Nanobody substitutions against a hydrogenase nickel incorporation protein

The starting design was a nanobody (VHH) modelled against a helix and a neighbouring strand of the hydrogenase nickel incorporation protein from Fervidicoccus fontis. All structures, and every effect of a substitution on binding, were computed rather than measured.

Target sequence: MNMHEIAIAQGIIEAIKEKAFHEKISEVKVLFGELQNIDINIVMNYVTMTLESLNIKVKLSYEIREARFKCNKCGYEWSLSDVSLSEDEREMIHFMPEAVHTVVSCPNCKSSDFEVLDGKNVMMLVR

Starting nanobody: QVQLVESGGGLVQAGGSLRLSCAASGRTFGIIAMGWFRQAPGKEREFVAAINIFTGSTYYADSVKGRFTISRDNAKNTVYLQMNSLKPEDTAVYYCAAALSWPGGNTDPDDYDYWGQGTQVTVSS

The predicted pose of the binder on its target:
């Protein structure tokens, strides 16, 4: 039982209901950050079933939003796919996303002092 | 960027059964539904069955209800079509399809984003 995933899914549903109350919507896309550790299956199951039970007719999709970083020392920006990671490192980041600061360094200057610009959150796009 | 590979087609006598498999590989993380379509010679591709990979909700064309069952194995990124009580009219190339958007029970081939190469099913009388 994953209360965190359910709370996120409930938040998504409430946002959809609020938007649908004010305007006609046709598409909803759920964006899961690459550096989040929630179970996408649980969230999408809940959202899909709840939209159907509420008879809310939208095209539902989802994506993984790639993590993006910015070096605080040199200003270089990169994505997680721009670095070579071992299988063990990929698994570590997947299960403990905060470990990204111990596994990855700036590809330009090798500094470990960087910030995460994107990829840590679950977001929603509505049209 | 997603590859769909069908298997399990073949020749079978009327009243017989076949099980089709469709394995998805590559960048599968955006798939929300998978389905089966079929195309007989000289005819348009028609919907057979679909399943939402998160909920397991299933949808069937009227012509196959009660005879065909779609199912999934998410651990293997694979869907199956169990076809029972086969009729000569079921003869067609069967295509696996995957969708990145779920509008609920979708039967329109234009809403599917990826397609397999197809597998031939021939039902003899």

Numbering runs sequentially along each chain, without an antibody scheme. In CDR1, Phe29 lay against target Ile64, Ile32 touched target Leu60, and the Ile31 backbone hydrogen-bonded to target Tyr62. CDR2 covered the helix: Phe54 rested on target Asn41, Met44 and Tyr62, with a backbone hydrogen bond to Asn45, while Thr55 met target Asn45, Thr48 and Met49. In CDR3, Trp102 hydrogen-bonded to target Glu52 and paired backbone to backbone with target Leu60. This design was the first reference, meaning the best so far, on which the next mutant was built.

1. T55S/S57L was predicted to bind better and became the reference. Binder Ser57 had only grazed target Glu52, whereas leucine packed against both Met49 and Glu52. Ser55 kept target Thr48 and Met49 but left Asn45, as did the backbone hydrogen bond from binder Phe54. Covering the nonpolar methionine plausibly outweighed these losses, though neither substitution was tested alone.

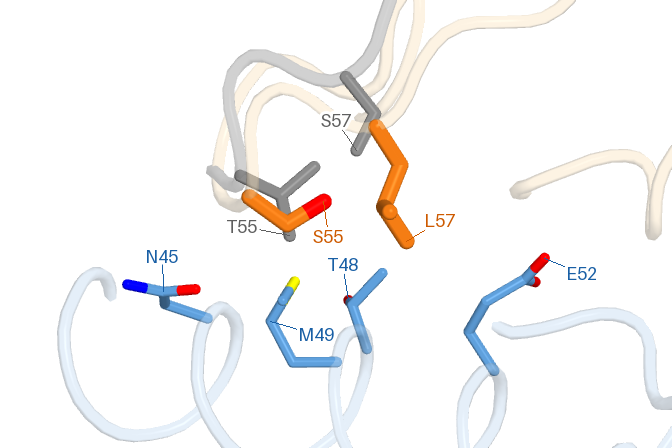
T55S/S57L beside target Asn45, Thr48, Met49 and Glu52, with old side chains gray, new ones orange and target residues blue. The close-ups each come from a single predicted structure, whose polar contacts are dashed; some don't hold up in repeat predictions, and the text doesn't count them.

2. G30S/W102Y was predicted to bind far worse. In the reference, the backbones of binder Gly30 and Trp102 hydrogen-bonded to target Tyr62 and Leu60, respectively; the mutant could not be placed reliably. Side chains influence backbone shape, so either substitution may have disturbed the fit along the strand.

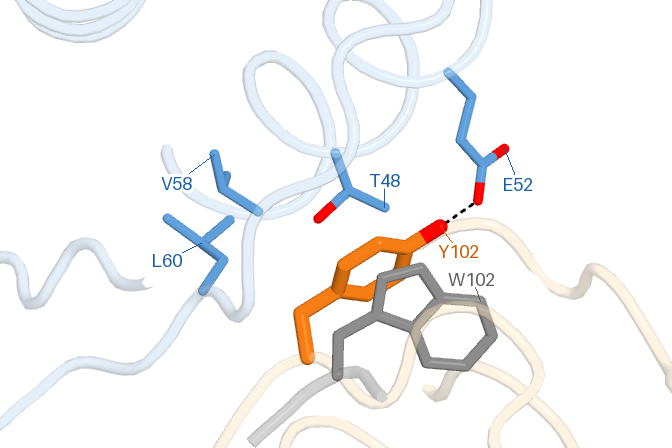
W102Y with target Thr48, Glu52, Val58 and Leu60.

3. For I32L/Y59S, predicted binding was much worse. Leu32 extended its reach from target Leu60 to Ser61 and Tyr62, but binder Ile31 lost its backbone hydrogen bond to Tyr62. Ser59 also gave up the tyrosine's faint contact with target Glu52. The wider packing apparently did not compensate.

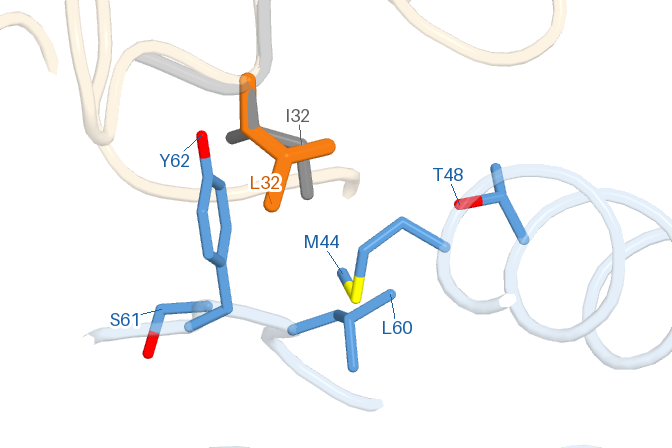
I32L among target Met44, Thr48, Leu60, Ser61 and Tyr62.

4. The S55T/Y59I mutant was expected to bind far worse. Restoring threonine recovered contact with target Asn45, while Ile59 made no lasting contact where tyrosine had brushed target Glu52. These small differences did not explain so large a drop.

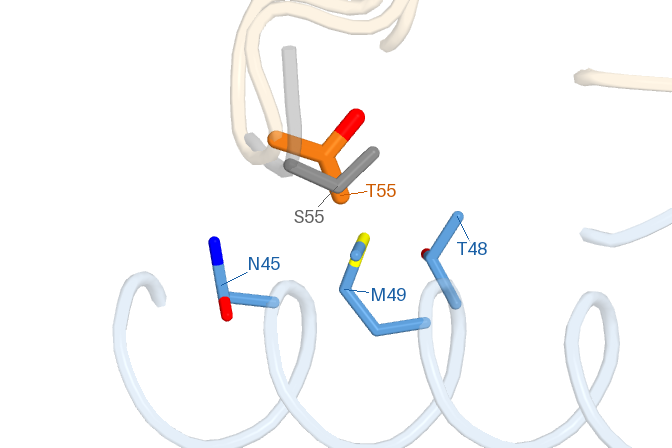
S55T next to target Asn45, Thr48 and Met49.

5. With F54S/L100Q, modelled binding became far worse, and no dependable pose emerged. Binder Phe54 had lain against target Asn41, Met44, Asn45 and Tyr62, whereas Leu100 only skimmed target Leu60 and Ser61. Serine cannot cover the surface that a phenyl ring does, making it the likelier, though unproven, cause.

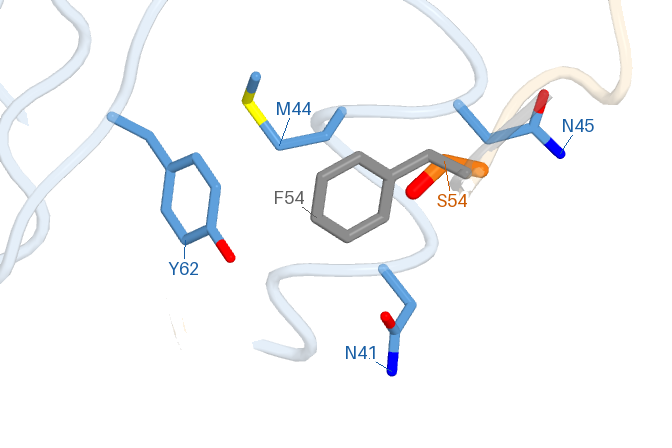
F54S laid onto the reference pose, with target Asn41, Met44, Asn45 and Tyr62.

6. F54K/S55F was predicted to bind much worse, and its position on the target was uncertain. Lysine put a charge where the binder's ring had met target Met44 and Tyr62. Phenylalanine, in turn, may have been too bulky where the small Ser55 had fitted against target Thr48 and Met49.

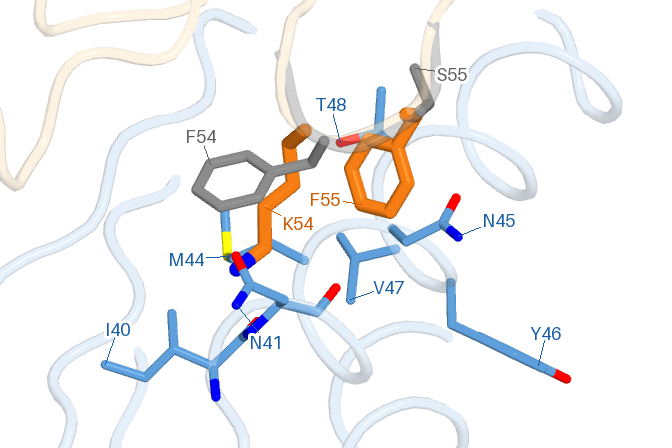
F54K/S55F overlaid on the reference pose, along target Ile40 to Thr48.

7. I32V/F54L gave far worse predicted binding, with no trustworthy placement. Both substitutions kept a hydrophobic side chain but shrank it, at the binder's contacts with target Leu60 and with the patch around Met44 and Tyr62. This suggested that size and shape mattered as well as hydrophobicity.

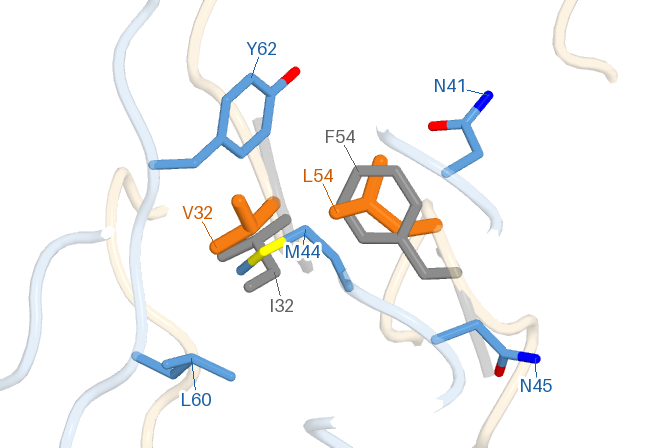
I32V/F54L with target Asn41, Met44, Asn45, Leu60 and Tyr62.

8. The prediction for N52E/G104Y was far worse binding. Binder Asn52 had rested on target Thr48, and Gly104 had just reached target Lys57. A longer, charged side chain might have fitted poorly against Thr48, but without a reliable pose its effect could not be separated from the tyrosine's.

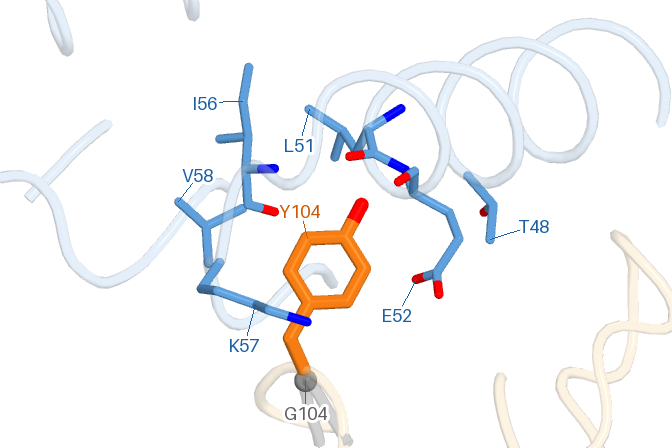
G104Y on the reference pose, near target Thr48, Leu51, Glu52 and Lys57.

9. G30L/S55T was computed to bind much worse and found no convincing pose. The reference had used the Gly30 backbone to bond with target Tyr62, and Ser55 to touch the helix. Leucine may have restricted a turn that glycine allowed, although S55T had also been part of the drop in mutant 4.

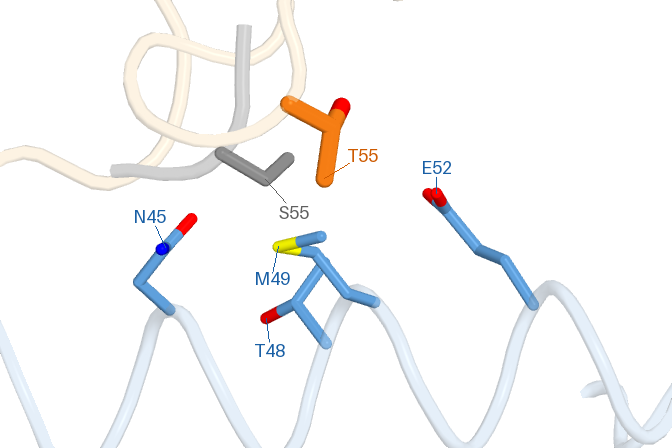
S55T with target Asn45, Thr48, Met49 and Glu52.

10. After F54Y/G104L, predicted binding was far worse. Tyr54 gained a hydrogen bond to target Tyr62 but left Asn45, and Leu104 found no stable partner. Binder Ile31 lost its backbone bond to Tyr62, Ile32 moved from target Leu60 to Tyr62, and Ser55 came off target Thr48. The new bond seemingly came with a poorer fit around it.

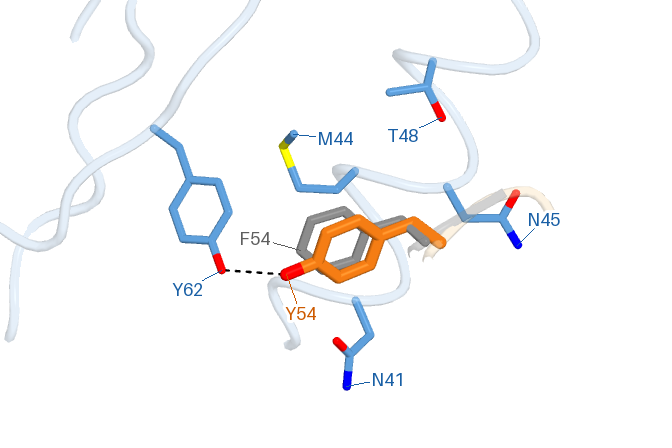
F54Y among target Asn41, Met44, Asn45, Thr48 and Tyr62.

11. S101F/W102T was predicted to bind far worse, leaving the complex poorly defined. Binder Ser101 had lightly touched target Lys59 to Ser61, next to the backbone pairing of Trp102 with target Leu60. Adding bulk at one position and removing it from the next may have upset that pairing.

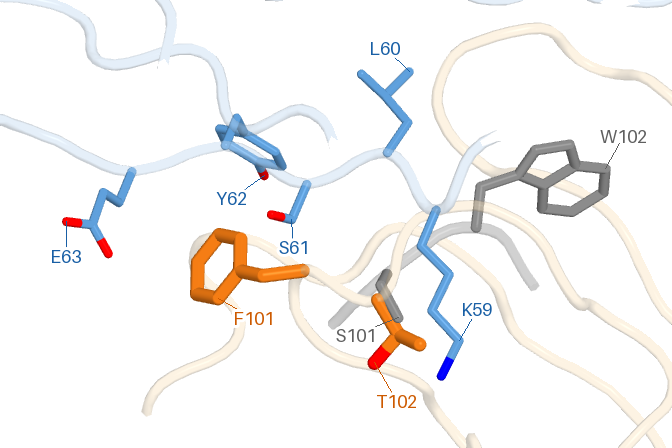
S101F/W102T laid onto the reference pose, along target Lys59 to Glu63.

12. Much worse binding was predicted for I32F/N52D. Ile32 had contacted target Leu60 and Asn52 target Thr48, but the mutant's pose was too uncertain to reveal new contacts. As in mutant 8, an acid replaced the binder's neutral Asn52; either that charge or the larger ring could have been responsible.

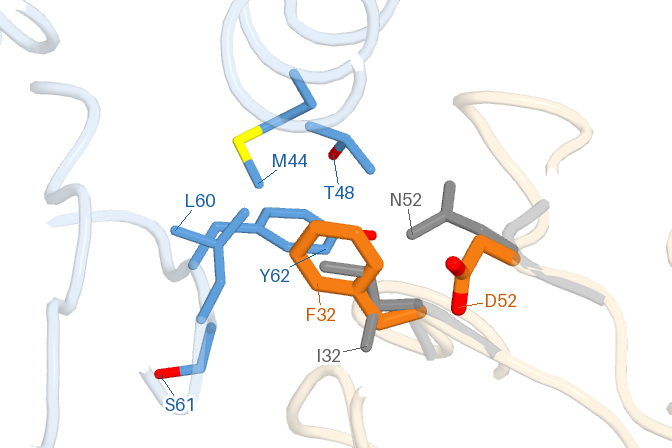
I32F/N52D on the reference pose, with target Met44, Thr48, Leu60 and Tyr62.

13. F54Q/G104Q was expected to bind far worse and could not be positioned with confidence. Polar, flexible glutamines replaced the ring against target Met44 and Tyr62 and the glycine near target Lys57. Lost aromatic packing was a plausible cause, again confounded by a second substitution.

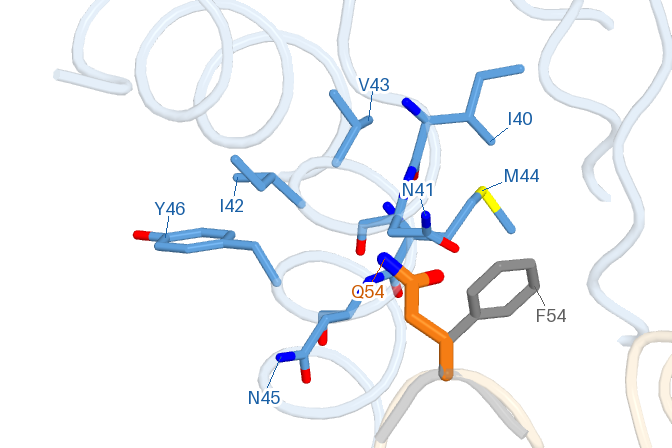
F54Q overlaid on the reference pose, along target Ile40 to Tyr46.

14. I31L/G104W was predicted to bind better, and both substitutions entered the reference. Leu31 preserved the backbone hydrogen bond to target Tyr62. Where glycine had scarcely met target Lys57, Trp104 packed against Thr48, Leu51, Glu52 and Lys57 and hydrogen-bonded to the Val58 backbone. An indole offers both a broad nonpolar face and an NH donor, which probably suited this site between helix and loop, though Leu31 may have contributed.

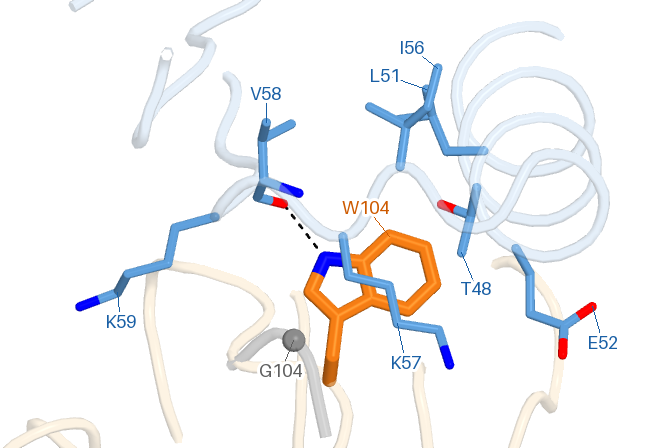
G104W among target Thr48, Leu51, Glu52, Lys57 and Val58.

15. For S55M/S101D, computed binding was far worse, with no reliable pose. Ser55 had sat against target Asn45, Thr48 and Met49, where methionine may have lacked room. Ser101 had made only glancing contact with target Lys59 to Ser61, and any attraction between aspartate and that lysine did not rescue the mutant.

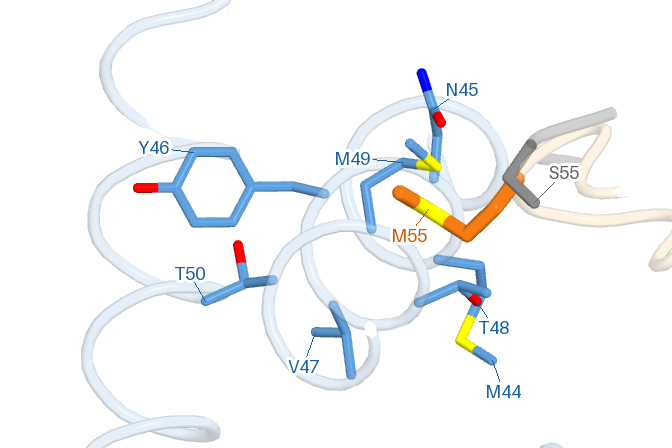
S55M on the reference pose, along target Met44 to Thr50.

16. L31F/Y59R was predicted to bind worse. Phe31 kept the backbone bond to target Tyr62, while Arg59 traded the tyrosine's hydrogen bond to target Lys57 for a salt bridge with Glu52. Binder Trp104 gained target Asn55 and Ile56 but lost Leu51, and its hydrogen bond moved from the Val58 backbone to that of Ile56. The salt bridge may not have repaid this rearrangement.

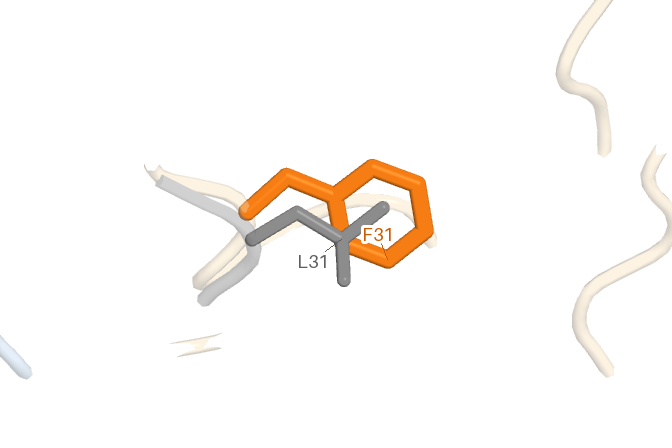
L31F, with no target residue near enough to be drawn.

17. With Y59Q/L100Y, modelled binding was worse. Gln59 lost the hydrogen bond to target Lys57, and Tyr100 skimmed target Leu60 and Ser61 just as leucine had. Binder Trp104 added contact with target Val58, but Leu31 lost its backbone bond to target Tyr62. The missing hydrogen bonds offered a likely explanation.

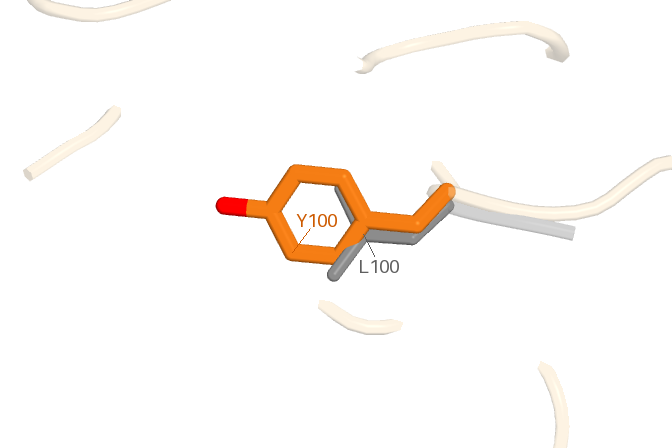
L100Y, with no target residue within drawing range.

18. F29P/I32F was predicted to bind better and was carried forward. Pro29 surrendered the phenylalanine's contacts with target Tyr62 and Ile64, but Phe32 spread from target Leu60 onto Met44, Ser61 and Tyr62. The ring plausibly helped by bridging helix and strand, and proline may have stiffened the loop. The contrast with mutant 12 cast suspicion on N52D, although the surrounding binder sequence also differed.

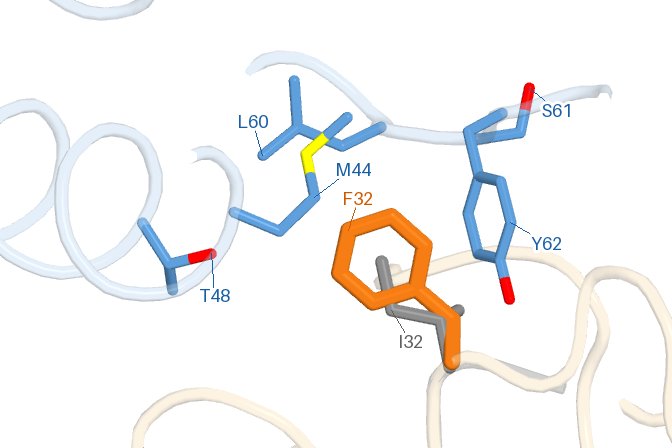
I32F among target Met44, Thr48, Leu60, Ser61 and Tyr62.

The best design overall was mutant 18, which carried F29P/I31L/I32F/T55S/S57L/G104W. It had a confidently modelled interface and was predicted to bind far better than the starting nanobody.

Final sequence: QVQLVESGGGLVQAGGSLRLSCAASGRTPGLFAMGWFRQAPGKEREFVAAINIFSGLTYYADSVKGRFTISRDNAKNTVYLQMNSLKPEDTAVYYCAAALSWPWGNTDPDDYDYWGQGTQVTVSS

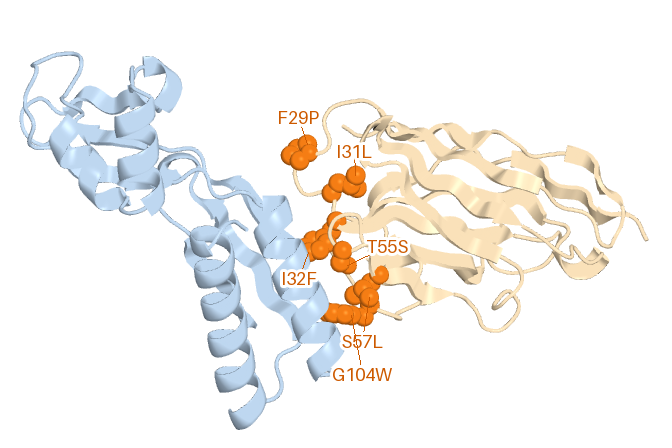
The whole final complex, with the target pale blue, the binder pale orange and side chains that differ from the start as orange spheres.

On this target, the predictions favored aromatic packing combined with backbone hydrogen bonds along the strand. Binder Phe32 and Phe54 shared target Met44 and Tyr62, with Phe32 also covering Leu60 and Ser61, and Phe54 reaching Ile40 and Asn41. Trp104 lay against target Thr48, Leu51, Glu52 and Lys57 and bonded to the Lys57 and Val58 backbones. The backbones of binder Gly30 and Leu31 held target Tyr62, and that of Trp102 held target Leu60.

Around this core, the predictions favored a small Ser55 and a nonpolar Leu57 over target Met49, and Tyr59 as a hydrogen-bond partner for target Lys57. Binder Ser101 packed against target Lys59, which also formed a salt bridge with binder Asp111.

The predictions disfavored every mutant that replaced binder Gly30, Phe54, Tyr59, Leu100, Ser101 or Trp102, enlarged Ser55, or put an acid at position 52. They also disfavored mutants that gained contacts while losing the backbone bond from position 31 to target Tyr62. Because substitutions always came in pairs, each preference at a single position remained an inference.